# Side-chain replacements in a nanobody modelled against a YgiT-type zinc finger protein

A cysteine in a loop, the second of a Cys-X-X-Cys motif, was the most distinctive residue of the site addressed on this bacterial YgiT-type zinc finger domain protein. The rest of the site lay mostly on strands. The binder was a nanobody of 116 residues, numbered sequentially rather than by an antibody scheme.

Target sequence: MQCPVCGGVMEAGKTSLTLERSMERIIVIKNVPALVCKQCGENFIDISVSKQVEKMVISAEKSGIKLGFLEFDQAA

Starting nanobody: EVQLVESGGGLVQAGGSLGLSCSASGLTFRVASMGWYRQAPGKQREFVARINLEGNTYYADTVKGRFTISRDNAKNTVYLQMNSLKPEDTAVYYCSSKYDLSPPYWGQGTLVTVSS

Folding the sequences together gives this model.
């Protein structure tokens, strides 16, 4: 699969996502399943992974975390 | 407010070397993806190099082996060491900072001119 940004080769792997929410709230989710471009490093995540990421971010925001580091977890 | 300030640009002879720096403020630097792009006159801005929060580096094919990106999280600074410079490396070099799923932030740019 070719990267839509740079045309480089995409590989399945794991990536860290750094997501800025409101103002200075940052949530980092480690080991997220993704396609990663070997040339430019852009990450692409599918819909199901994206929905789980959103759930984790919302939960972390409710706890008041300004900077949080989470491991990707498909469910409890 | 995020501010990215590039420095180190200038005139250099072909075959020479030049180091660029980009100081960042107003973001959580150690968890951002940092990068360098360049734009030559009349051309589109093109990717040069990126370094993610884990220290993994990525390079455009045209600079691989000649350019090295690095970061110093204690100084909130990203670097681009440019070796074996060619006239075609002449461009304005822009620092970028990016969180995932968000638009990048850009610096004002620093001009690098490589003369033959």
């Amino acid at each position: 699969m070719q990267c839509p940004v740079c045309g480089g080769v995409m590989e399945a792997g794991k990536t860290s996502l750094t997501l800025e929410r409101s103002m200075e709230r940052i949530i980092v989710i480690k080991n997220v399943p993704a396609l990663v471009c070997k040339q430019c490093g852009e990450n692409f995540i599918d819909i199901s992974v994206s929905k789980q990421v959103e759930k984790m971010v919302i939960s972390a925001e409710k706890s008041g975390i300004k900077l949080g580091f989470l491991e990707f977890d498909q469910a409890a | 407010e995020v501010q990215l300030v590039e420095s180190g640009g200038g005139l250099v002879q072909a075959g020479g070397s030049l180091g660029l720096s980009c100081s960042a403020s107003g973001l959580t630097f150690r968890v951002a993806s940092m990068g360098w792009y360049r734009q030559a006159p009349g051309k589109q801005r093109e990717f040069v190099a990126r370094i993610n929060l884990e220290g993994n580096t990525y390079y455009a094919d045209t600079v691989k082996g000649r350019f090295t990106i690095s970061r110093d999280n204690a100084k909130n600074t990203v670097y681009l060491q440019m070796n074996s410079l060619k006239p075609e490396d002449t461009a304005v070099y822009y620092c970028s900072s990016k969180y995932d799923l968000s638009p990048p932030y850009w610096g004002q740019g620093t001009l690098v001119t490589v003369s033959s």

All structures and effects were obtained by computation, and none by experiment.

In the starting model, the nanobody's Phe47, Arg50 and Tyr58 surrounded the target's Cys40 loop. Its Val31, Leu53, Glu54 and CDR3 residues lined the target strand from Ser16 to Glu20. Each trial altered the incumbent, the best design up to that point, and was compared with it. All replacements were in the nanobody.

## Trial 1: Y58W and Y59L

The Y58W/Y59L variant was predicted to bind about as tightly as the incumbent. In CDR2, Tyr58 had rested against the target's Gln39, Cys40 and Gly41, and the larger tryptophan extended this coverage to Lys38. Position 59 only grazed target Gln39 as either tyrosine or leucine. The extra contact brought no net benefit, and the starting design remained the incumbent.

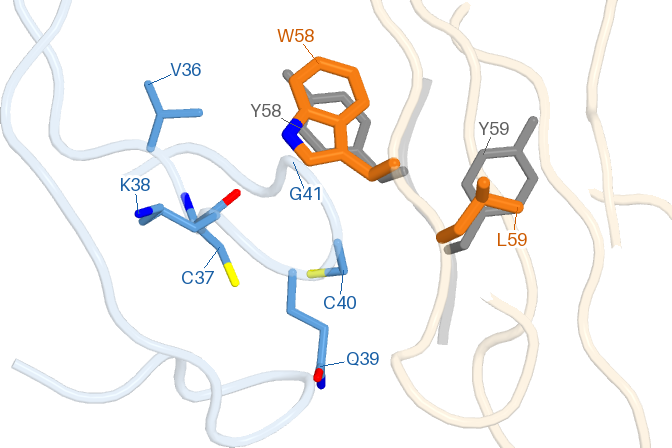
Y58W and Y59L beside target residues Val36 to Gly41, with old side chains in gray, new ones in orange and target residues in blue. Dashes in these pictures mark polar contacts in a single prediction; the text goes by what most predictions agree on, which may be fewer bonds.

## Trial 2: R50N and Y99R

As a result of R50N and Y99R, predicted affinity was lost. Arg50 in CDR2 had hydrogen-bonded to the backbone of target Cys40 and formed a salt bridge with Glu42. Tyr99 in CDR3 had lain across the target's Thr18, Glu20 and Ile26. The variant could not be placed reliably, so the loss could not be divided between removing a charge at one position and an aromatic ring at the other.

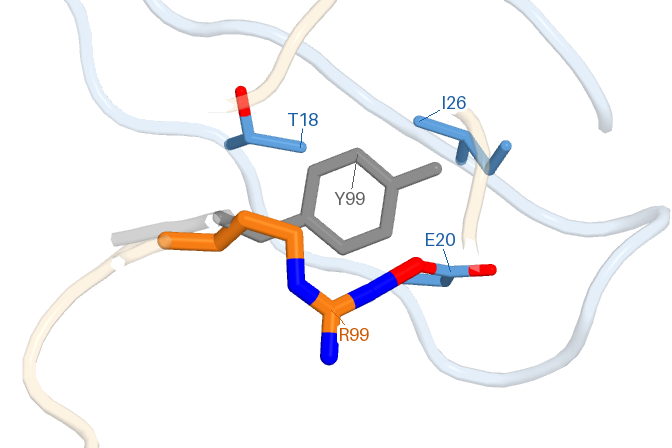
Y99R near target Thr18, Glu20 and Ile26.

## Trial 3: V31A and Y105F

With V31A and Y105F, the nanobody underperformed the incumbent in predicted binding. Val31 in CDR1 had made a backbone hydrogen bond to target Thr18 and nestled among Thr18, Val28 and Phe69. Tyr105 in CDR3 had hydrogen-bonded to target Glu20. No dependable pose emerged. Alanine would fill less of the largely nonpolar patch and phenylalanine lacks the hydroxyl, so either might have contributed.

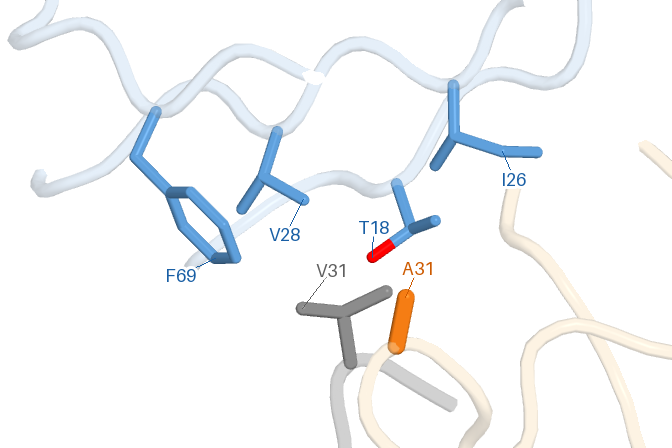
V31A near target Thr18, Ile26, Val28 and Phe69.

## Trial 4: V31H and E54N

Between the V31H/E54N variant and the incumbent, modelled binding gave a large advantage to the incumbent. The variant's placement was uncertain. Histidine, bulkier and more polar than valine, may have suited the surface at target Val28 and Phe69 poorly. The shorter asparagine may also have missed the hydrogen bond that Glu54 in CDR2 had made to target Ser16.

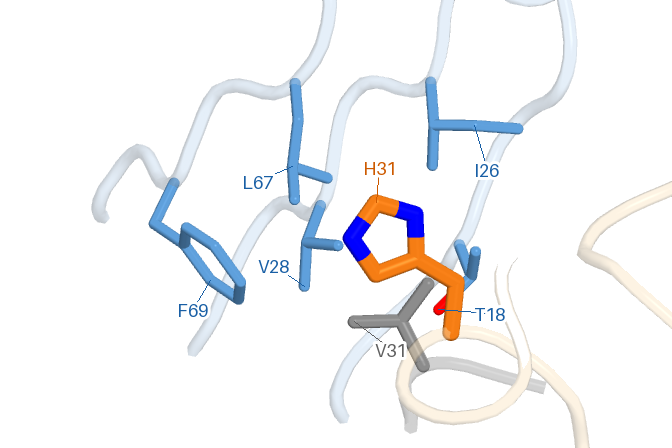
V31H, overlaid on the incumbent's pose, near target Thr18, Val28, Leu67 and Phe69.

## Trial 5: R30H and Y58E

Incorporating R30H and Y58E sharply reduced predicted affinity. Arg30 in CDR1 had only brushed the target's Leu67 and Phe69, whereas Tyr58 had covered the Cys40 loop. Glutamate removed that broad ring and introduced a negative charge in the vicinity of target Glu42. This made Y58E the likelier cause, although it was not isolated and no trustworthy pose was obtained.

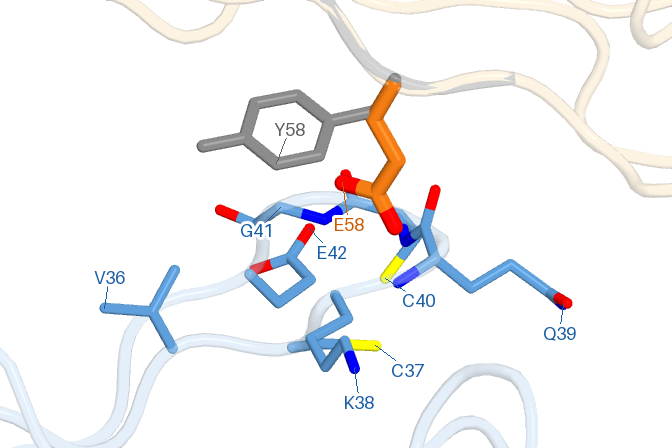
Y58E, overlaid on the incumbent's pose, beside target residues Val36 to Glu42.

## Trial 6: Y58L and Y105F

The Y58L/Y105F variant was predicted to bind far less tightly than the incumbent, and its position on the target was unresolved. Leucine is hydrophobic but lacks the flat face that Tyr58 had presented to target Gln39, Cys40 and Gly41, which suggested that shape mattered there. However, Y105F again removed the hydroxyl directed at target Glu20 and could have shared responsibility.

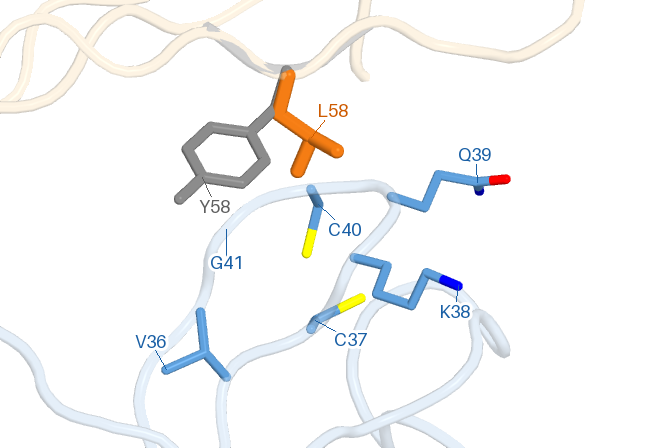
Y58L, overlaid on the incumbent's pose, beside target residues Val36 to Gly41.

## Trial 7: E54Q and Y59N

As a result of E54Q and Y59N, much predicted affinity was lost. Glutamine can still form hydrogen bonds, though it lacks the charge with which Glu54 had met target Ser16. Tyr59 had made only marginal contact with target Gln39. These modest contacts did not explain so large a loss, and the variant yielded no reliable pose.

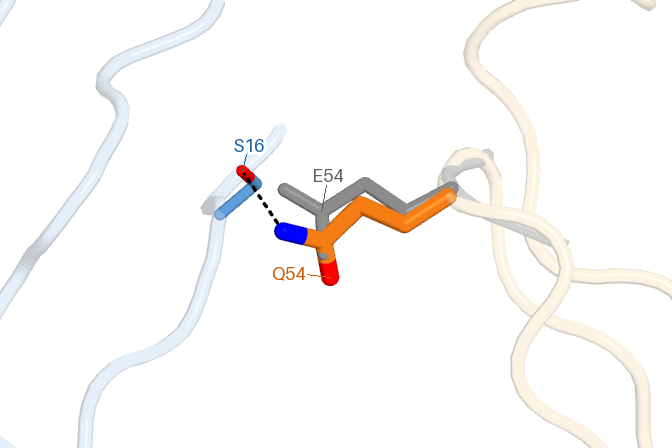
E54Q near target Ser16.

## Trial 8: L101F and Y105R

With L101F and Y105R, the nanobody outperformed the incumbent in predicted binding. Leu101 in CDR3 had touched target Leu19, and phenylalanine reached both Leu17 and Leu19. Arg105 gave up the hydrogen bond to target Glu20 and made no persistent contact, so that bond was dispensable in this combination. Fuller coverage of the leucines was a plausible source of the gain, although neither replacement was tested alone. Both were carried forward in the new incumbent.

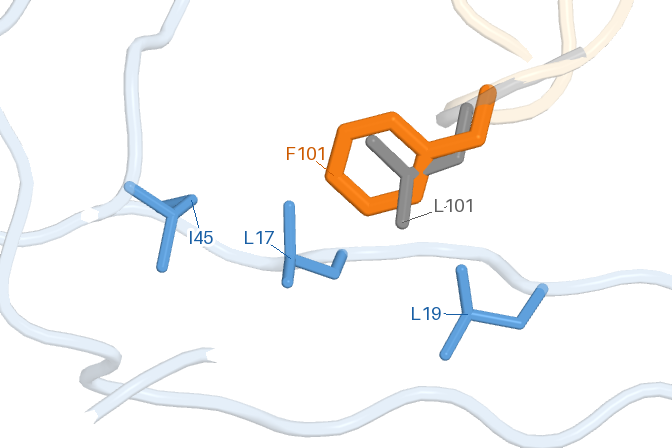
L101F near target Leu17, Leu19 and Ile45.

## Trial 9: D100M and F101I

Against the new incumbent, D100M with F101I was at a large disadvantage in modelled binding. Asp100 in CDR3 had touched target Leu17, paired backbone to backbone with Thr18 and made a further hydrogen bond to the Thr18 backbone. The variant had no well-defined pose. Methionine removed a short polar side chain and isoleucine the ring spanning target Leu17 and Leu19, either of which could have loosened CDR3 from the strand.

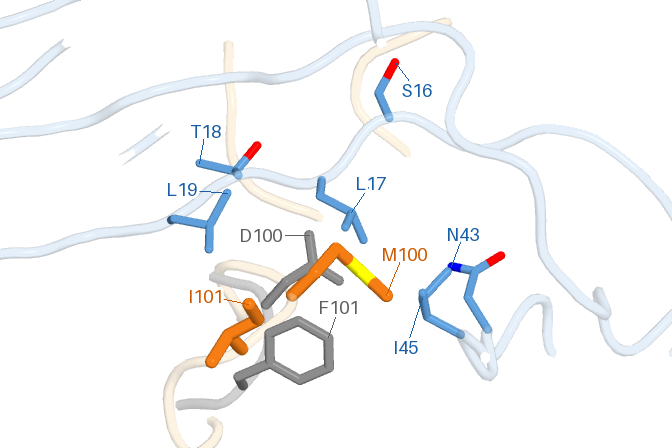
D100M and F101I near target residues Ser16 to Leu19, Asn43 and Ile45.

## Trial 10: Y58S and D100T

Incorporating Y58S and D100T reduced predicted affinity. The small Ser58 scarcely reached the target's Gln39, Cys40 and Gly41. Thr100 preserved the hydrogen bonds to target Thr18 and added contact with Thr18 and Leu19, although the nanobody's Phe101 slipped off Leu17. Uncovering the Cys40 loop appeared the more probable cause.

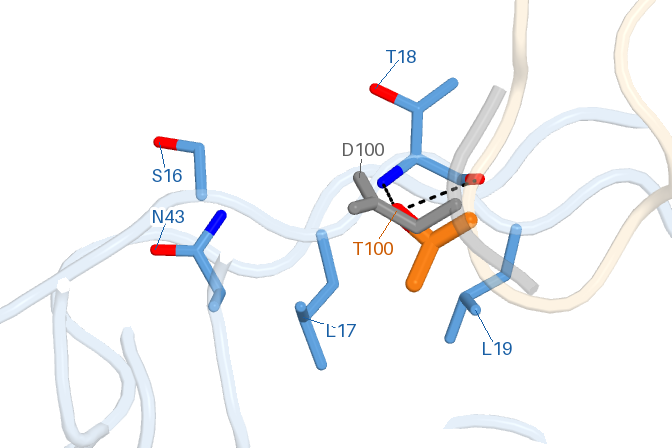
D100T near target residues Ser16 to Leu19 and Asn43.

## Trial 11: Y99F and F101L

The Y99F/F101L variant was predicted to bind much less tightly than the incumbent. It lacked the hydroxyl of Tyr99, which had lain against target Thr18, Glu20 and Ile26, and it restored the leucine that had earlier reached only target Leu19. Reduced hydrophobic coverage may have contributed, but without a credible pose the size of the loss was unexplained.

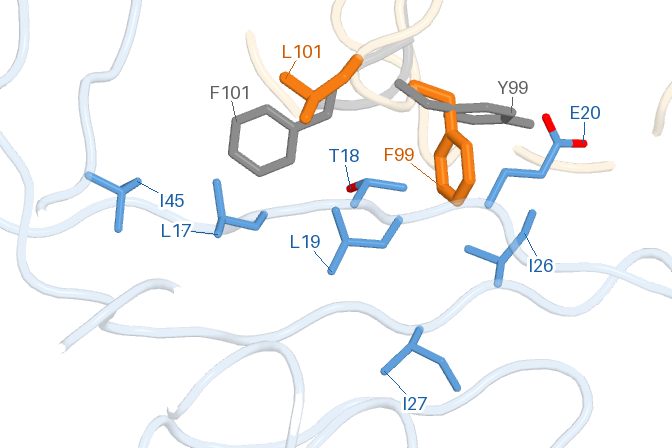
F101L and Y99F, overlaid on the incumbent's pose, near target residues Leu17 to Glu20, Ile26 and Ile45.

## Trial 12: V31S and L53S

As a result of V31S and L53S, predicted affinity fell steeply. Val31 had fitted against target Thr18, Val28 and Phe69, and Leu53 in CDR2 against target Ser16. The variant could not be positioned with confidence. Small polar serines would probably bury less surface at both places, although their separate effects were unknown.

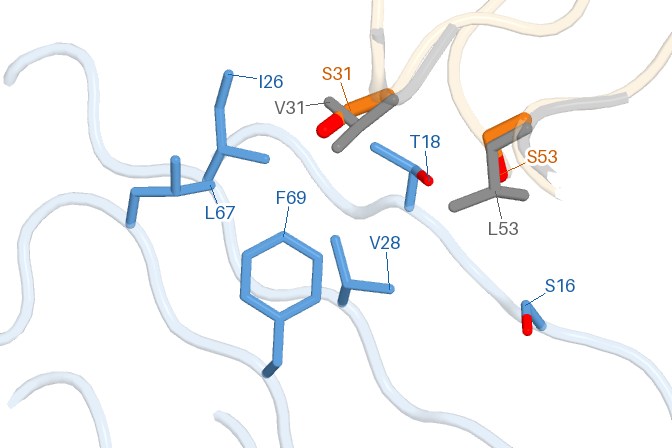
V31S and L53S, overlaid on the incumbent's pose, near target Ser16, Thr18, Val28 and Phe69.

## Trial 13: Y59F and Y99R

With Y59F and Y99R, the nanobody fell short of the incumbent in predicted binding. Arg99 formed a salt bridge with target Glu20 but gave up the tyrosine's contacts with Thr18 and Ile26. Phe59 lost a backbone hydrogen bond to target Gln39 that Tyr59 made in this incumbent. The nanobody's Phe101 also left target Leu17 and touched Ser50. The new charge pair apparently did not compensate for these losses.

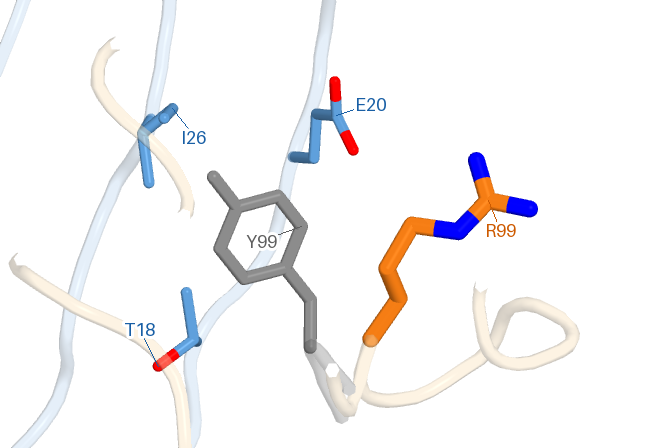
Y99R near target Thr18, Glu20 and Ile26.

## Trial 14: Y59W and D100T

In modelled binding, the Y59W/D100T variant and the incumbent were roughly tied. Trp59 retained the backbone hydrogen bond to target Gln39. Thr100 again kept the hydrogen bonds to target Thr18 and reached Leu19, while Phe101 lost target Leu17. Threonine thus seemed tolerated, which pointed further to Y58S as the liability in trial 10. Neither replacement was kept.

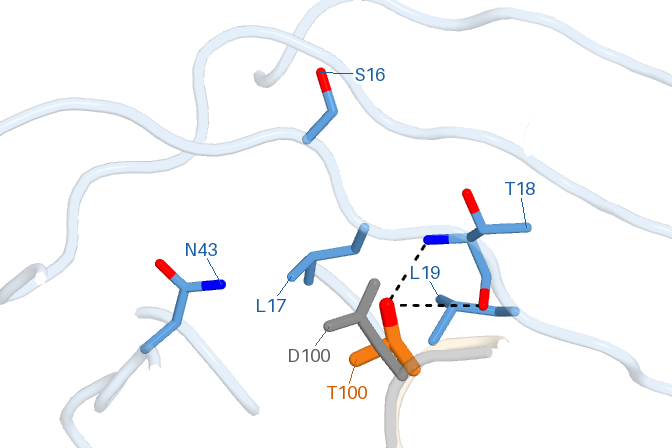
D100T near target residues Ser16 to Leu19 and Asn43.

## Trial 15: R50N and Y58W

Incorporating R50N and Y58W boosted predicted affinity. Asn50 kept the hydrogen bond to the backbone of target Cys40 but relinquished the salt bridge with Glu42. Trp58 covered target Lys38 through Gly41 and hydrogen-bonded to the Cys37 backbone, a bond not seen in trial 1. In CDR3, Lys98 took over the salt bridge with target Glu42, and Asp100 gained a hydrogen bond to target Asn43.

Each replacement had appeared earlier with a different partner and without benefit, so the gain seemed to depend on context. The shorter residue at position 50 may have made room for both the indole and Lys98. Both replacements were carried forward.

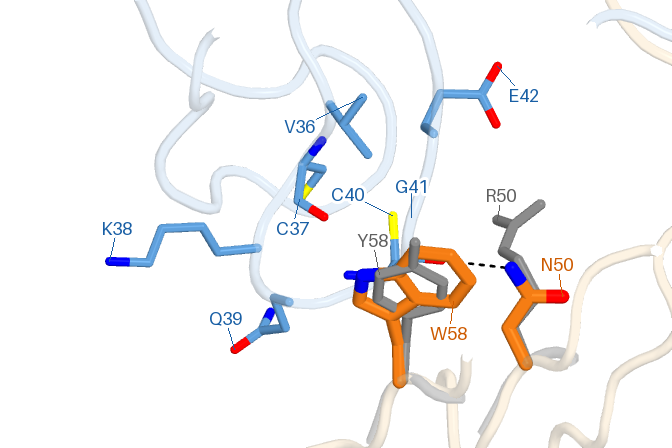
Y58W and R50N beside target residues Val36 to Glu42.

## Trial 16: Y59N and D100L

The Y59N/D100L variant was predicted to bind far less tightly than the incumbent and gave no reliable pose. Leucine could not reproduce the side-chain hydrogen bonding of Asp100, which sat between target Thr18 and Asn43. Tyr59 only skimmed target Gln39 in this incumbent, but Y59N had also accompanied the large loss in trial 7, so an indirect effect remained possible.

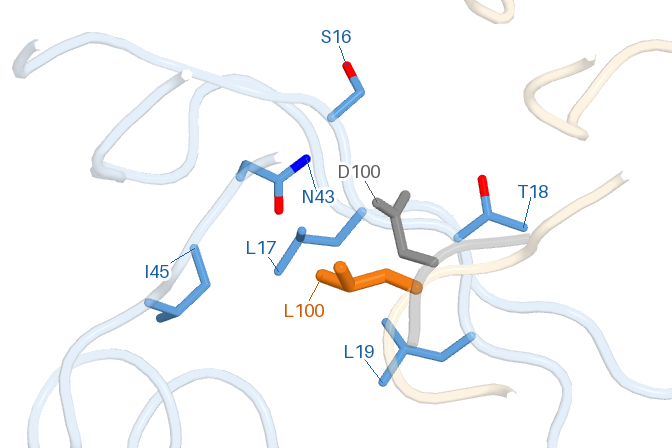
D100L near target residues Ser16 to Leu19, Asn43 and Ile45.

## Final design

The best design was the trial 15 variant, which carried R50N, Y58W, L101F and Y105R. It was predicted to bind far better than the starting nanobody, and its interface was modelled with moderate confidence.

Final nanobody: EVQLVESGGGLVQAGGSLGLSCSASGLTFRVASMGWYRQAPGKQREFVANINLEGNTWYADTVKGRFTISRDNAKNTVYLQMNSLKPEDTAVYYCSSKYDFSPPRWGQGTLVTVSS

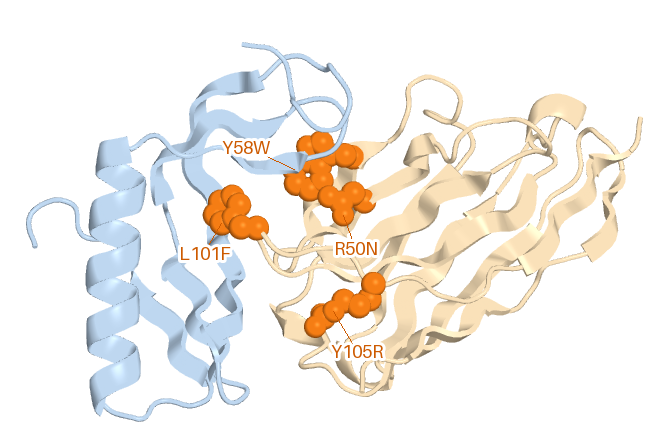
The final complex, with the target in pale blue, the nanobody in pale orange and side chains that differ from the start as orange spheres.

## What the predictions favored at this site

Because replacements came in pairs, preferences at single positions were inferences. At the target's Cys40 loop, the predictions favored a broad aromatic residue at nanobody position 58 and a hydrogen-bond donor at 50. Trp58 with Asn50 did best, with Phe47 against the loop and Lys98 pairing with target Glu42.

Along the target strand, they favored a short polar residue, aspartate or threonine, at nanobody position 100 to bond with Thr18. They also favored Phe101 over target Leu17, Leu19 and, in the final model, Ile45, and Tyr99 across target Thr18, Glu20 and Ile26. The compact, nonpolar Val31 suited target Val28 and Phe69, and Leu53 and Glu54 were best left beside target Ser16. Nanobody position 59 accepted leucine or tryptophan, and position 105 needed no direct contact.

The predictions disfavored variants with nonaromatic residues at 58, methionine or leucine at 100, asparagine at 59, or alanine, serine or histidine at 31. They also argued against trading the ring of Tyr99 for a salt bridge with target Glu20.